A binding site made of helices, with leucines set among acidic and basic side chains, poses a problem of matching: a binder has to cover the nonpolar surface without leaving the neighbouring charges buried and unpaired. The target here was a bacterial DUF7700 domain-containing protein, possibly just one domain of it, and the binder was a nanobody. All structures and outcomes below came from computational prediction, and no binding was tested experimentally.

Target sequence: MSLSRTFEAGNIWLTVEYRHFGGDEGYDIRVYSRINGNPRQILRFDCFRYQPHYHYDPLGRDERVELAGYGMSDAILWTLKQLTYHLPEMLTQAGYPDVAAGVQPEAVREAVAKLEEHLTAVLGRS

Starting nanobody: QVQLVESGGGLVQAEGSLRLSCLVSGDKFSTLELGWYRQAPGKQREFVARIRVVSGIKYADSVRGRFTISKDNSKKTLYLQMGSLQPEDTAVYYCRLVFLGSYWGQGTQVTVSS

In silico complex, binder last:
Amino acid sequence: MSLSRTFEAGNIWLTVEYRHFGGDEGYDIRVYSRINGNPRQILRFDCFRYQPHYHYDPLGRDERVELAGYGMSDAILWTLKQLTYHLPEMLTQAGYPDVAAGVQPEAVREAVAKLEEHLTAVLGRS
Amino acid sequence: QVQLVESGGGLVQAEGSLRLSCLVSGDKFSTLELGWYRQAPGKQREFVARIRVVSGIKYADSVRGRFTISKDNSKKTLYLQMGSLQPEDTAVYYCRLVFLGSYWGQGTQVTVSS
């Protein structure tokens, strides 16, 4: 099973996991909320070494966007900024405006800071 | 490859000031963390200050109010402005960068005379 970490932030939660997938690898950061009582992955950021990208509504409509020209570190930094400053806009584009409306900015900032602390510790161990 | 070069150390009298610089060479300056650590003779390396993308600036208790960390992205340079220096601030000061690994500079000596 994966070595996933979870960070609660009001009406959403974040997960992070290091993945190996299709000859690629990197940090998989996901945003979840409960929809009609069930966990729903609304966003996924695949901060991969070779083909970093992200998904709106990955288990439904699955709109994939490439982070062309990014490396793993740049993809991680970009993701942290999106989660901190642009999460409601991304949730809305994923098709979940009610989830976006419920976002608690300070709870999200605190959760993303804990995610940053985790990533800094893991990446600083080499 | 990333290389860190510290400068600005030297001998200064107590209550004096110094500004340390850390030039980051390589393709990118954008990192998860940039920071300063120091090591006095016979002691373990200790945290001084750092800057992160989300959580921002943090200082060790022993330097808060006296030292200021900053960076200039256009010059790819991290700074440490040190004021009200005391003999116990005497140490080799190291720049640290966290990227895909942890990178350290060679250090710059700061000596504070009484």

Residues are numbered sequentially along each chain, without an antibody numbering scheme. In the starting model, the binder's CDR1 paired Lys28 with the target's Asp74 and laid Leu32 against Leu77, Leu119 and Leu123. CDR2 gathered around the target's Glu116, while CDR3 reached Met72, Ser73 and the stretch from Thr120 to Gly124. Each mutant was made from the best design so far, the incumbent, and compared with it.

The first mutant combined Thr31 to Ala in CDR1 with Val98 to Ile in CDR3, and it scored above the starting design. Position 31 only grazed the target's Leu77, whether as Thr or as Ala. Val98 had rested against the target's Thr120 and Leu123, whereas Ile98 met Leu123 and Gly124. An extra carbon may have suited this largely nonpolar patch at the helix end, but the comparison could not divide the credit between the edits. Both were carried forward.

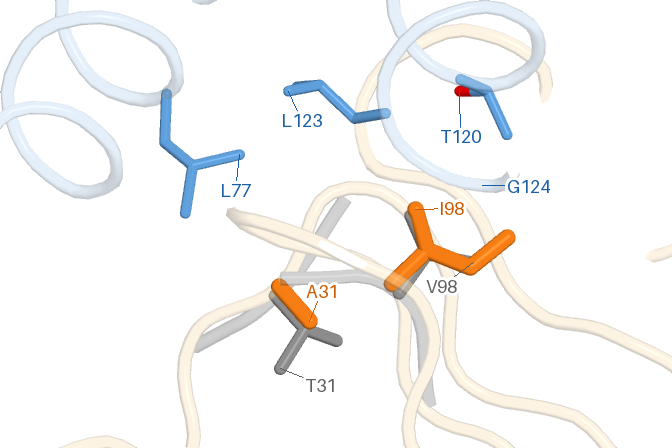
Val98 to Ile and Thr31 to Ala near the target's Leu77, Thr120, Leu123 and Gly124, with old side chains in gray, new ones in orange and target residues in blue. The close-ups each come from a single predicted structure, whose polar contacts are dashed; a bond that most other predictions lack is treated as absent in the text.

Lys28 to Thr with Ala31 to Trp, both in CDR1, was predicted to be damaging. Lys28 had lain against the target's Asp74 and formed a salt bridge with it, while the short, neutral Thr kept no lasting contact. Trp31, for all its size, still only brushed Leu77. The binder's Ser30 picked up a hydrogen bond to Asp74, but Leu32 lost the target's Leu119, and Arg52 lost the salt bridge it made with Glu117 in the incumbent. The missing charge pairs were a plausible cost, and the incumbent stayed.

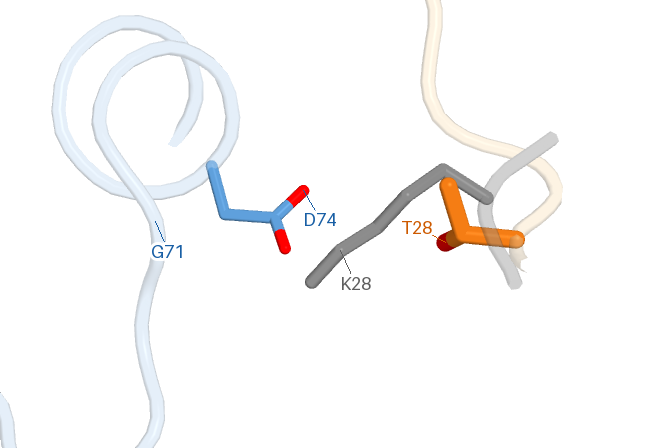
Lys28 to Thr beside the target's Gly71 and Asp74.

Changing Ser30 to Leu and Ala31 to Tyr gave a mutant that scored far below the incumbent. Ser30 had sat at the fringe of the target's Ser73, Asp74 and Leu77, with Ala31 just reaching Leu77. The mutant could not be placed reliably on the target, so it had no new contacts to read. Two larger side chains may have crowded this rim of the interface.

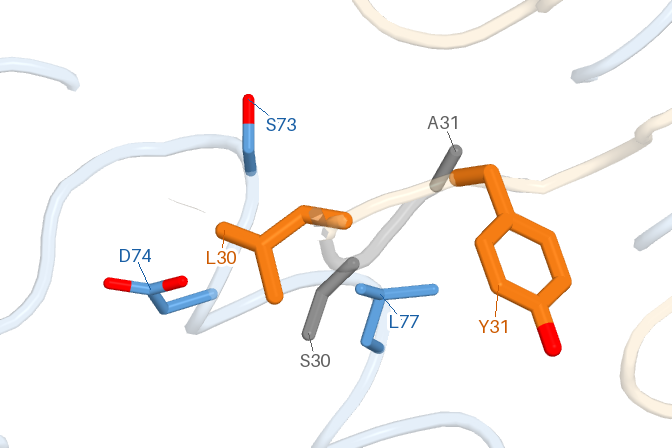
Ser30 to Leu and Ala31 to Tyr by the target's Ser73, Asp74 and Leu77.

The mutant carrying Ala31 to Val and, in CDR2, Arg52 to Leu was inferior by the score. Val31 stayed in marginal contact with the target's Leu77. Arg52 had stretched along Glu116 and Thr120 and paired with Glu117, and Leu kept only the contact with Glu116. The binder's Arg50 took over the salt bridge to Glu117, while Lys28 sat less closely against Asp74. A long cationic side chain probably suited this acidic helix face better than a short hydrocarbon, although Val31 may have shared the blame.

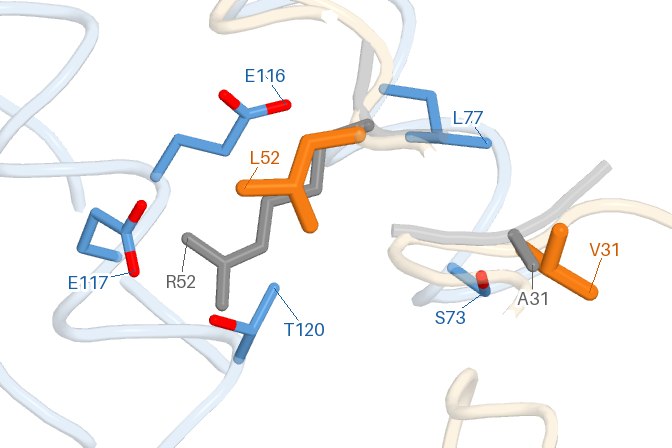
Arg52 to Leu and Ala31 to Val, with the target's Leu77, Glu116, Glu117 and Thr120.

Val54 to Trp, a single edit in CDR2, was expected to make a much weaker binder. Val54 had nestled among the target's Leu80, Val112, Ala113 and Glu116, with its backbone hydrogen-bonded to Glu116. With Trp, the prediction settled on no dependable arrangement of the two proteins. The likely reading was that a hollow between helices that fitted valine had no room for an indole ring.

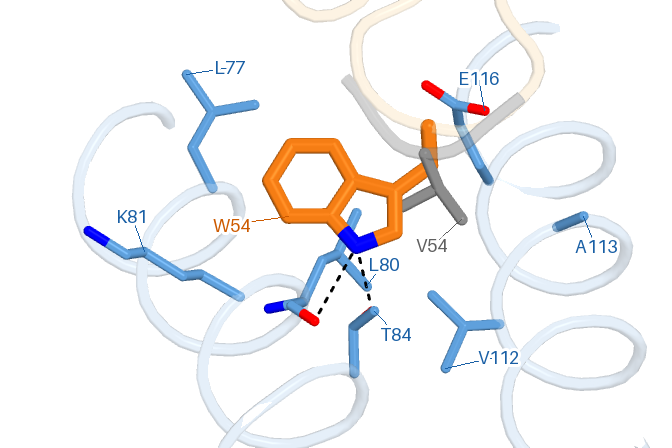
Val54 to Trp among the target's Leu80, Val112, Ala113 and Glu116.

Val54 to Pro together with Ser102 to Ile in CDR3 also scored far below the incumbent. The binding mode became uncertain, leaving no trustworthy counterpart to Val54's contacts or to Ser102's contact with the target's Gly124. Proline has no backbone NH to donate to a carboxylate such as Glu116, and it restricts the shape of a loop. That offered a reasonable explanation, but the effect of Ile102 could not be separated from it.

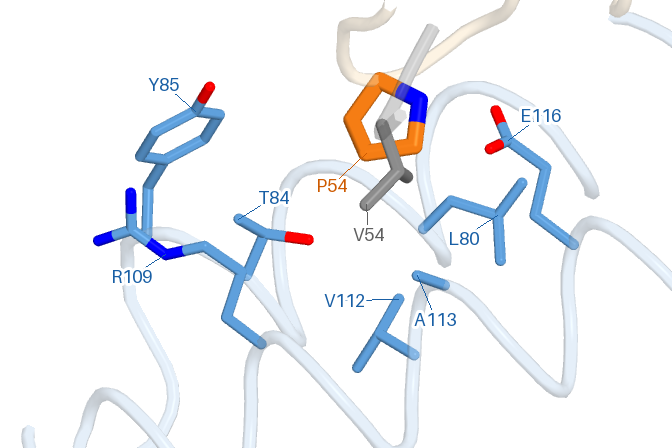
Val54 to Pro, laid onto the earlier design's pose, near the target's Leu80, Val112, Ala113 and Glu116.

Next came Ser30 to Phe with Ser55 to Asp, a pair predicted to be severely damaging. Ser55, in CDR2, had hydrogen-bonded to the target's Glu116 through both backbone and side chain, while Ser30 had only skirted Ser73, Asp74 and Leu77. No credible complex emerged. Asp55 would have set one negative charge against another, and Phe30 would have brought a bulky ring to the rim, so either could have been responsible.

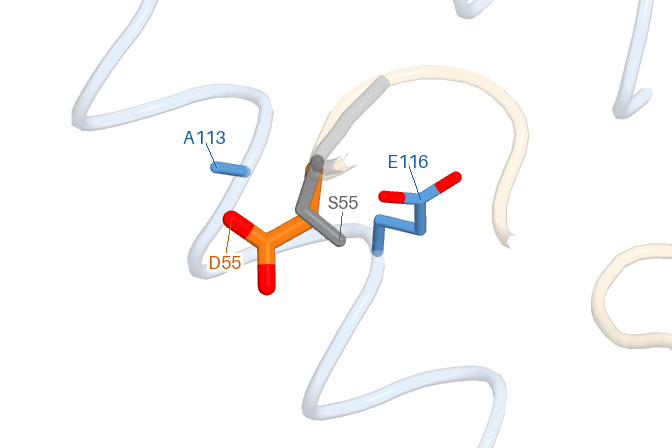
Ser55 to Asp next to the target's Ala113 and Glu116.

With Ser30 to Trp and Val54 to Ala, the expectation was again a far weaker binder. The model could not say where this mutant would sit. Alanine would have left much of the space between the target's Leu80, Val112 and Ala113 unfilled, and Trp would have greatly enlarged a residue that had made only glancing contact. Every large side chain tried at position 30 had accompanied a steep fall, though always alongside a second edit.

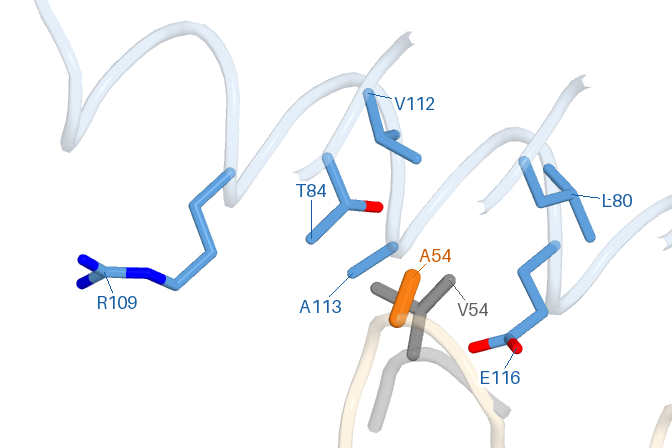
Val54 to Ala facing the target's Leu80, Val112, Ala113 and Glu116.

Arg52 to Tyr and Leu100 to Phe left the mutant greatly inferior by the score. In the incumbent, Arg52 had covered the target's Glu116 and Thr120 and paired with Glu117, and Leu100 in CDR3 had leaned against Met72 and Ser73. The doubly aromatic mutant had no well-defined placement. Like Leu before it, Tyr52 removed a positive charge facing the glutamates, which may have mattered, as may the shape of Phe100.

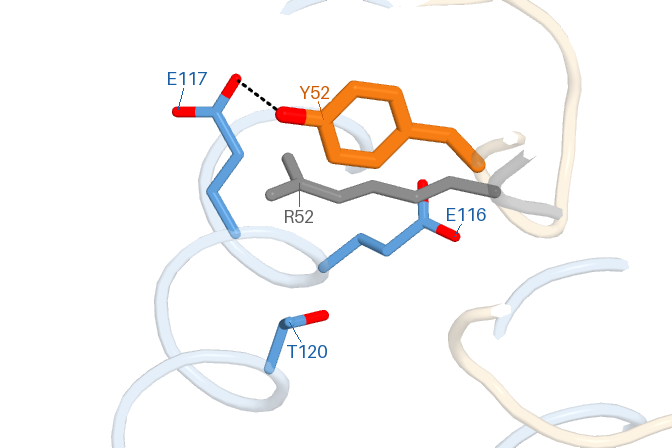
Arg52 to Tyr alongside the target's Glu116, Glu117 and Thr120.

Leu34 to Met, at the end of CDR1, was predicted to be advantageous. Neither side chain made a persistent contact with the target, but the binder's Ser30 gained a hydrogen bond to the target's Asp74. The more flexible methionine may have let the loop settle differently, an indirect effect that the contacts could only suggest. This mutant became the incumbent.

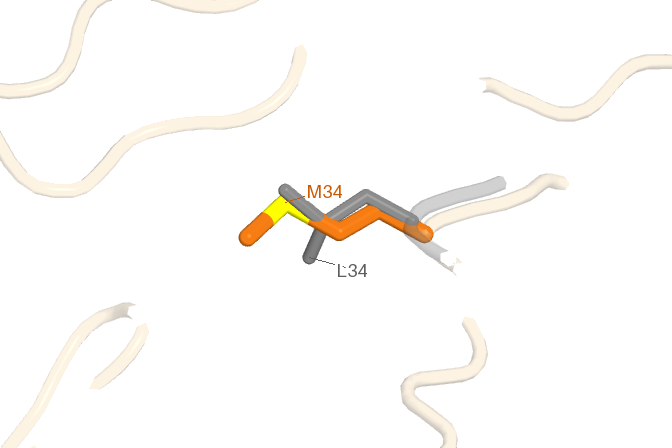
Leu34 to Met, with no target residue close enough to be drawn.

Val54 to Tyr scored far below this new incumbent. Val54 still occupied the hollow lined by the target's Leu80, Val112, Ala113 and Glu116, and its backbone now hydrogen-bonded to Arg109 as well as Glu116. Tyr left the docking unresolved, as Trp had. Since both aromatics had been tried alone, the case for a size limit was good, and the Pro and Ala mutants were consistent with a need for valine's particular fit.

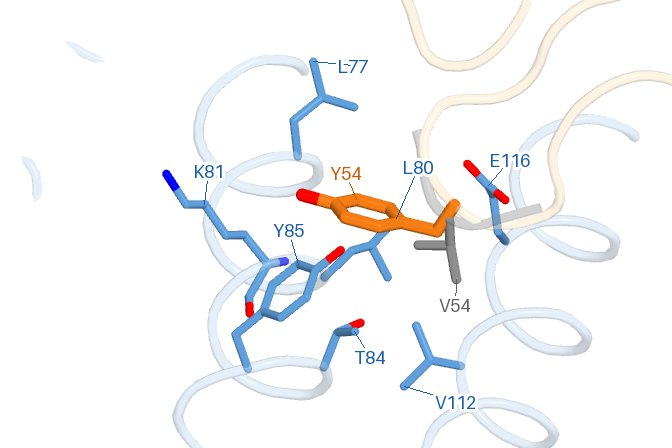
Val54 to Tyr amid the target's Leu80, Lys81, Val112 and Glu116.

Pairing Glu33 to Thr in CDR1 with Leu100 to Arg produced what was expected to be a weaker binder. Thr33 made a hydrogen bond to the target's Thr120, which Glu33 had only skimmed. The binder's Leu32 also gained contact with Ile76, and the backbone of Phe99 hydrogen-bonded to Ser73. Arg100, however, gave up leucine's contacts with Met72 and Ser73 and came close to the target's Arg49. Repulsion and lost packing plausibly outweighed the additions, and neither edit was kept.

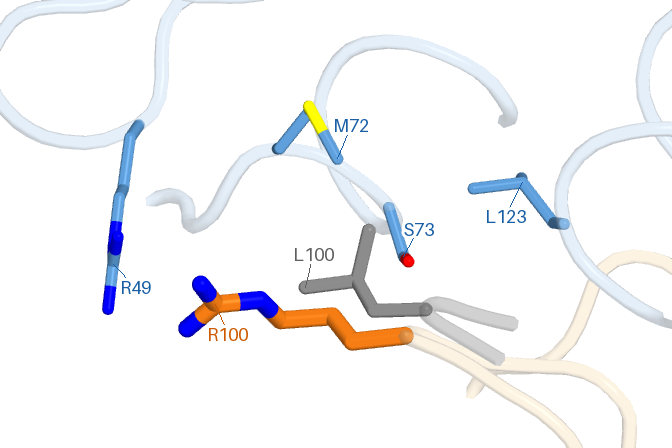
Leu100 to Arg near the target's Arg49, Met72, Ser73 and Leu123.

The CDR3 edits Phe99 to Ile and Gly101 to Ser together scored far above the incumbent. Phe99 had lain against the target's Ser73, whereas Ile99 made only light contact with Ser73 and Leu123. Gly101 had hardly reached Leu123, but Ser101 rested against the target's terminal Ser126, and the binder's Ser102 gained a hydrogen bond to the backbone of Gly124. In CDR1, Ser30 lost its hydrogen bond to Asp74, and Lys28 drew back while keeping its salt bridge. The gain may have come from a better fit of CDR3 to the target's tail, though neither edit was tried alone. Both were carried forward.

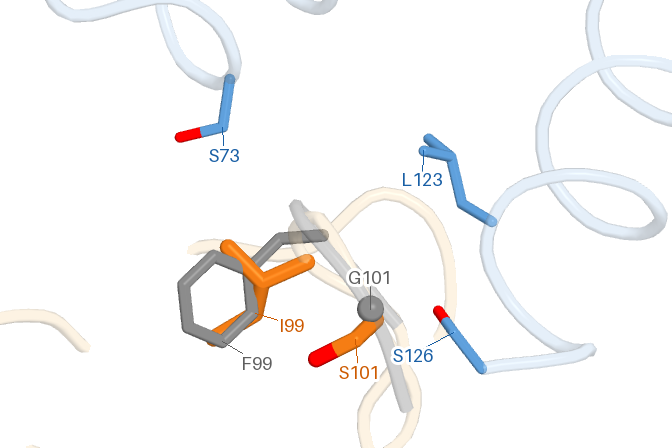
Phe99 to Ile and Gly101 to Ser with the target's Ser73, Leu123 and Ser126.

Ala31 to Thr, which restored the starting residue, was predicted to be strongly damaging. Both side chains merely grazed the target's Leu77, so the contacts did not explain the drop. The edit did show that Ala was preferred over Thr in this background, and it hinted that Ala31 had contributed in the first mutant.

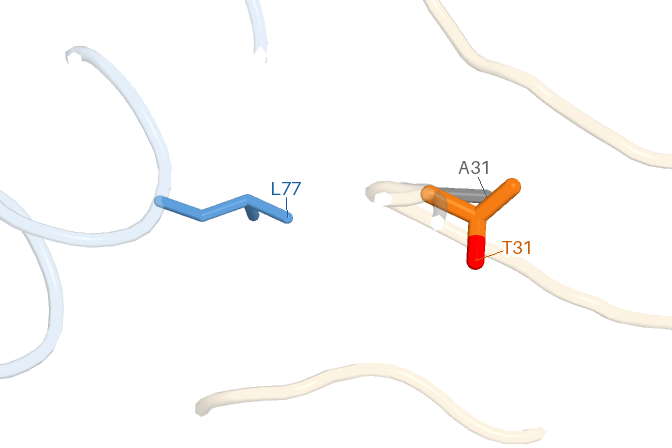
Ala31 to Thr beside the target's Leu77.

Lys28 to Tyr combined with Ser102 to His was markedly inferior by the score. Tyr28 lost the salt bridge to the target's Asp74 and found no stable replacement. Ser102 had hydrogen-bonded to the backbones of Gly124 and Ser126, while His102 bonded to those of Leu123 and Gly124 and lay against Gly124 and Ser126. Because position 102 remained well engaged, the lost charge pair was the more obvious suspect, as with Thr28, but this too was a double edit.

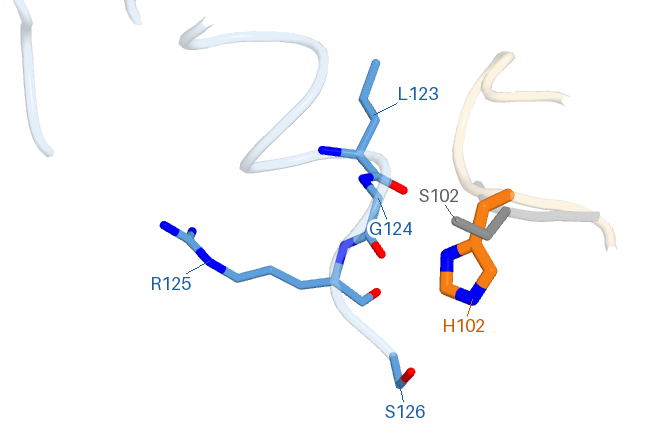
Ser102 to His against the target's Leu123, Gly124, Arg125 and Ser126.

Ala31 to Phe with Glu33 to Asp scored far below the incumbent. The original residues had made only faint contacts, with the target's Leu77 and Thr120 respectively, yet the mutant could not be positioned with any certainty. Those contacts offered little explanation, although the result fitted the poor showing of every larger residue tried in place of Ala31.

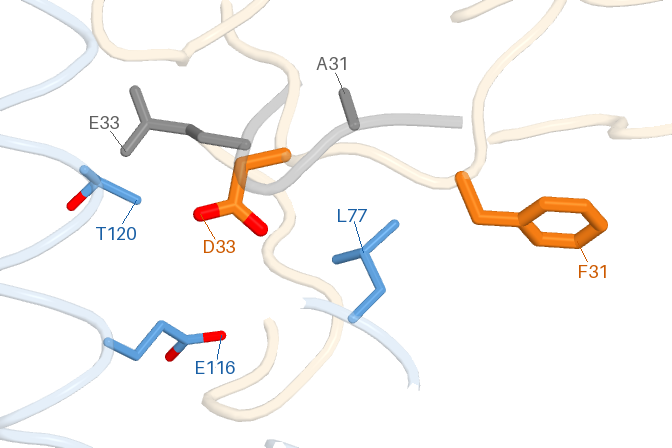
Ala31 to Phe and Glu33 to Asp, laid onto the earlier design's pose, with the target's Leu77, Glu116 and Thr120.

The best design overall carried Thr31 to Ala, Leu34 to Met, Val98 to Ile, Phe99 to Ile and Gly101 to Ser. It scored far above the starting nanobody, and its interface was predicted with confidence.

Final nanobody: QVQLVESGGGLVQAEGSLRLSCLVSGDKFSALEMGWYRQAPGKQREFVARIRVVSGIKYADSVRGRFTISKDNSKKTLYLQMGSLQPEDTAVYYCRLIILSSYWGQGTQVTVSS

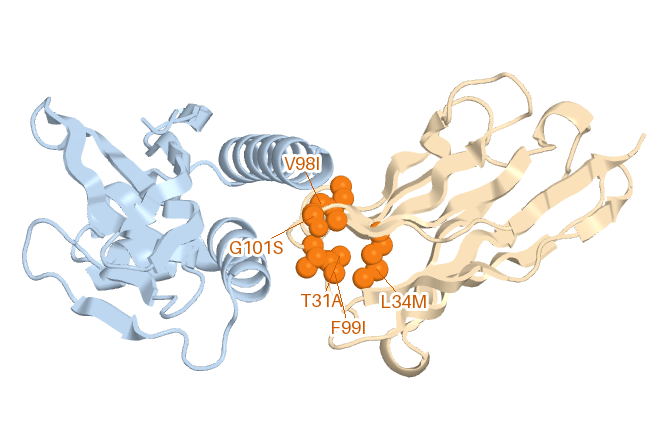
The whole final complex, with the target in pale blue, the binder in pale orange and the side chains that differ from the start as orange spheres.

For this target, the predictions favored a compact, branched nonpolar residue at binder position 54, fitted among the target's Leu80, Val112 and Ala113. Around it, the backbone of residues 53 to 55 and the hydroxyl of Ser55 supplied hydrogen bonds to Glu116. The favored designs kept positive charges at Lys28 and Arg52, facing the target's Asp74 and Glu117. They used the aliphatic Leu32, Ile98 and Leu100 to cover Leu77, Leu123 and Met72, and they met the target's tail with Ser101, Ser102 and Arg96, the last two bonding to the backbone of Gly124. Ala31 and Met34 were preferred despite little or no direct contact, and Ile99 was favored as a pair with Ser101.

The predictions argued most clearly against aromatics at binder position 54 and Thr at 31. With less certainty, because the edits came in pairs, they also disfavored bulk at 30 and 31, Pro or Ala at 54, loss of the charge at 28 or 52, an acid at 55 beside the target's Glu116, and a positive charge at 100 near the target's Arg49.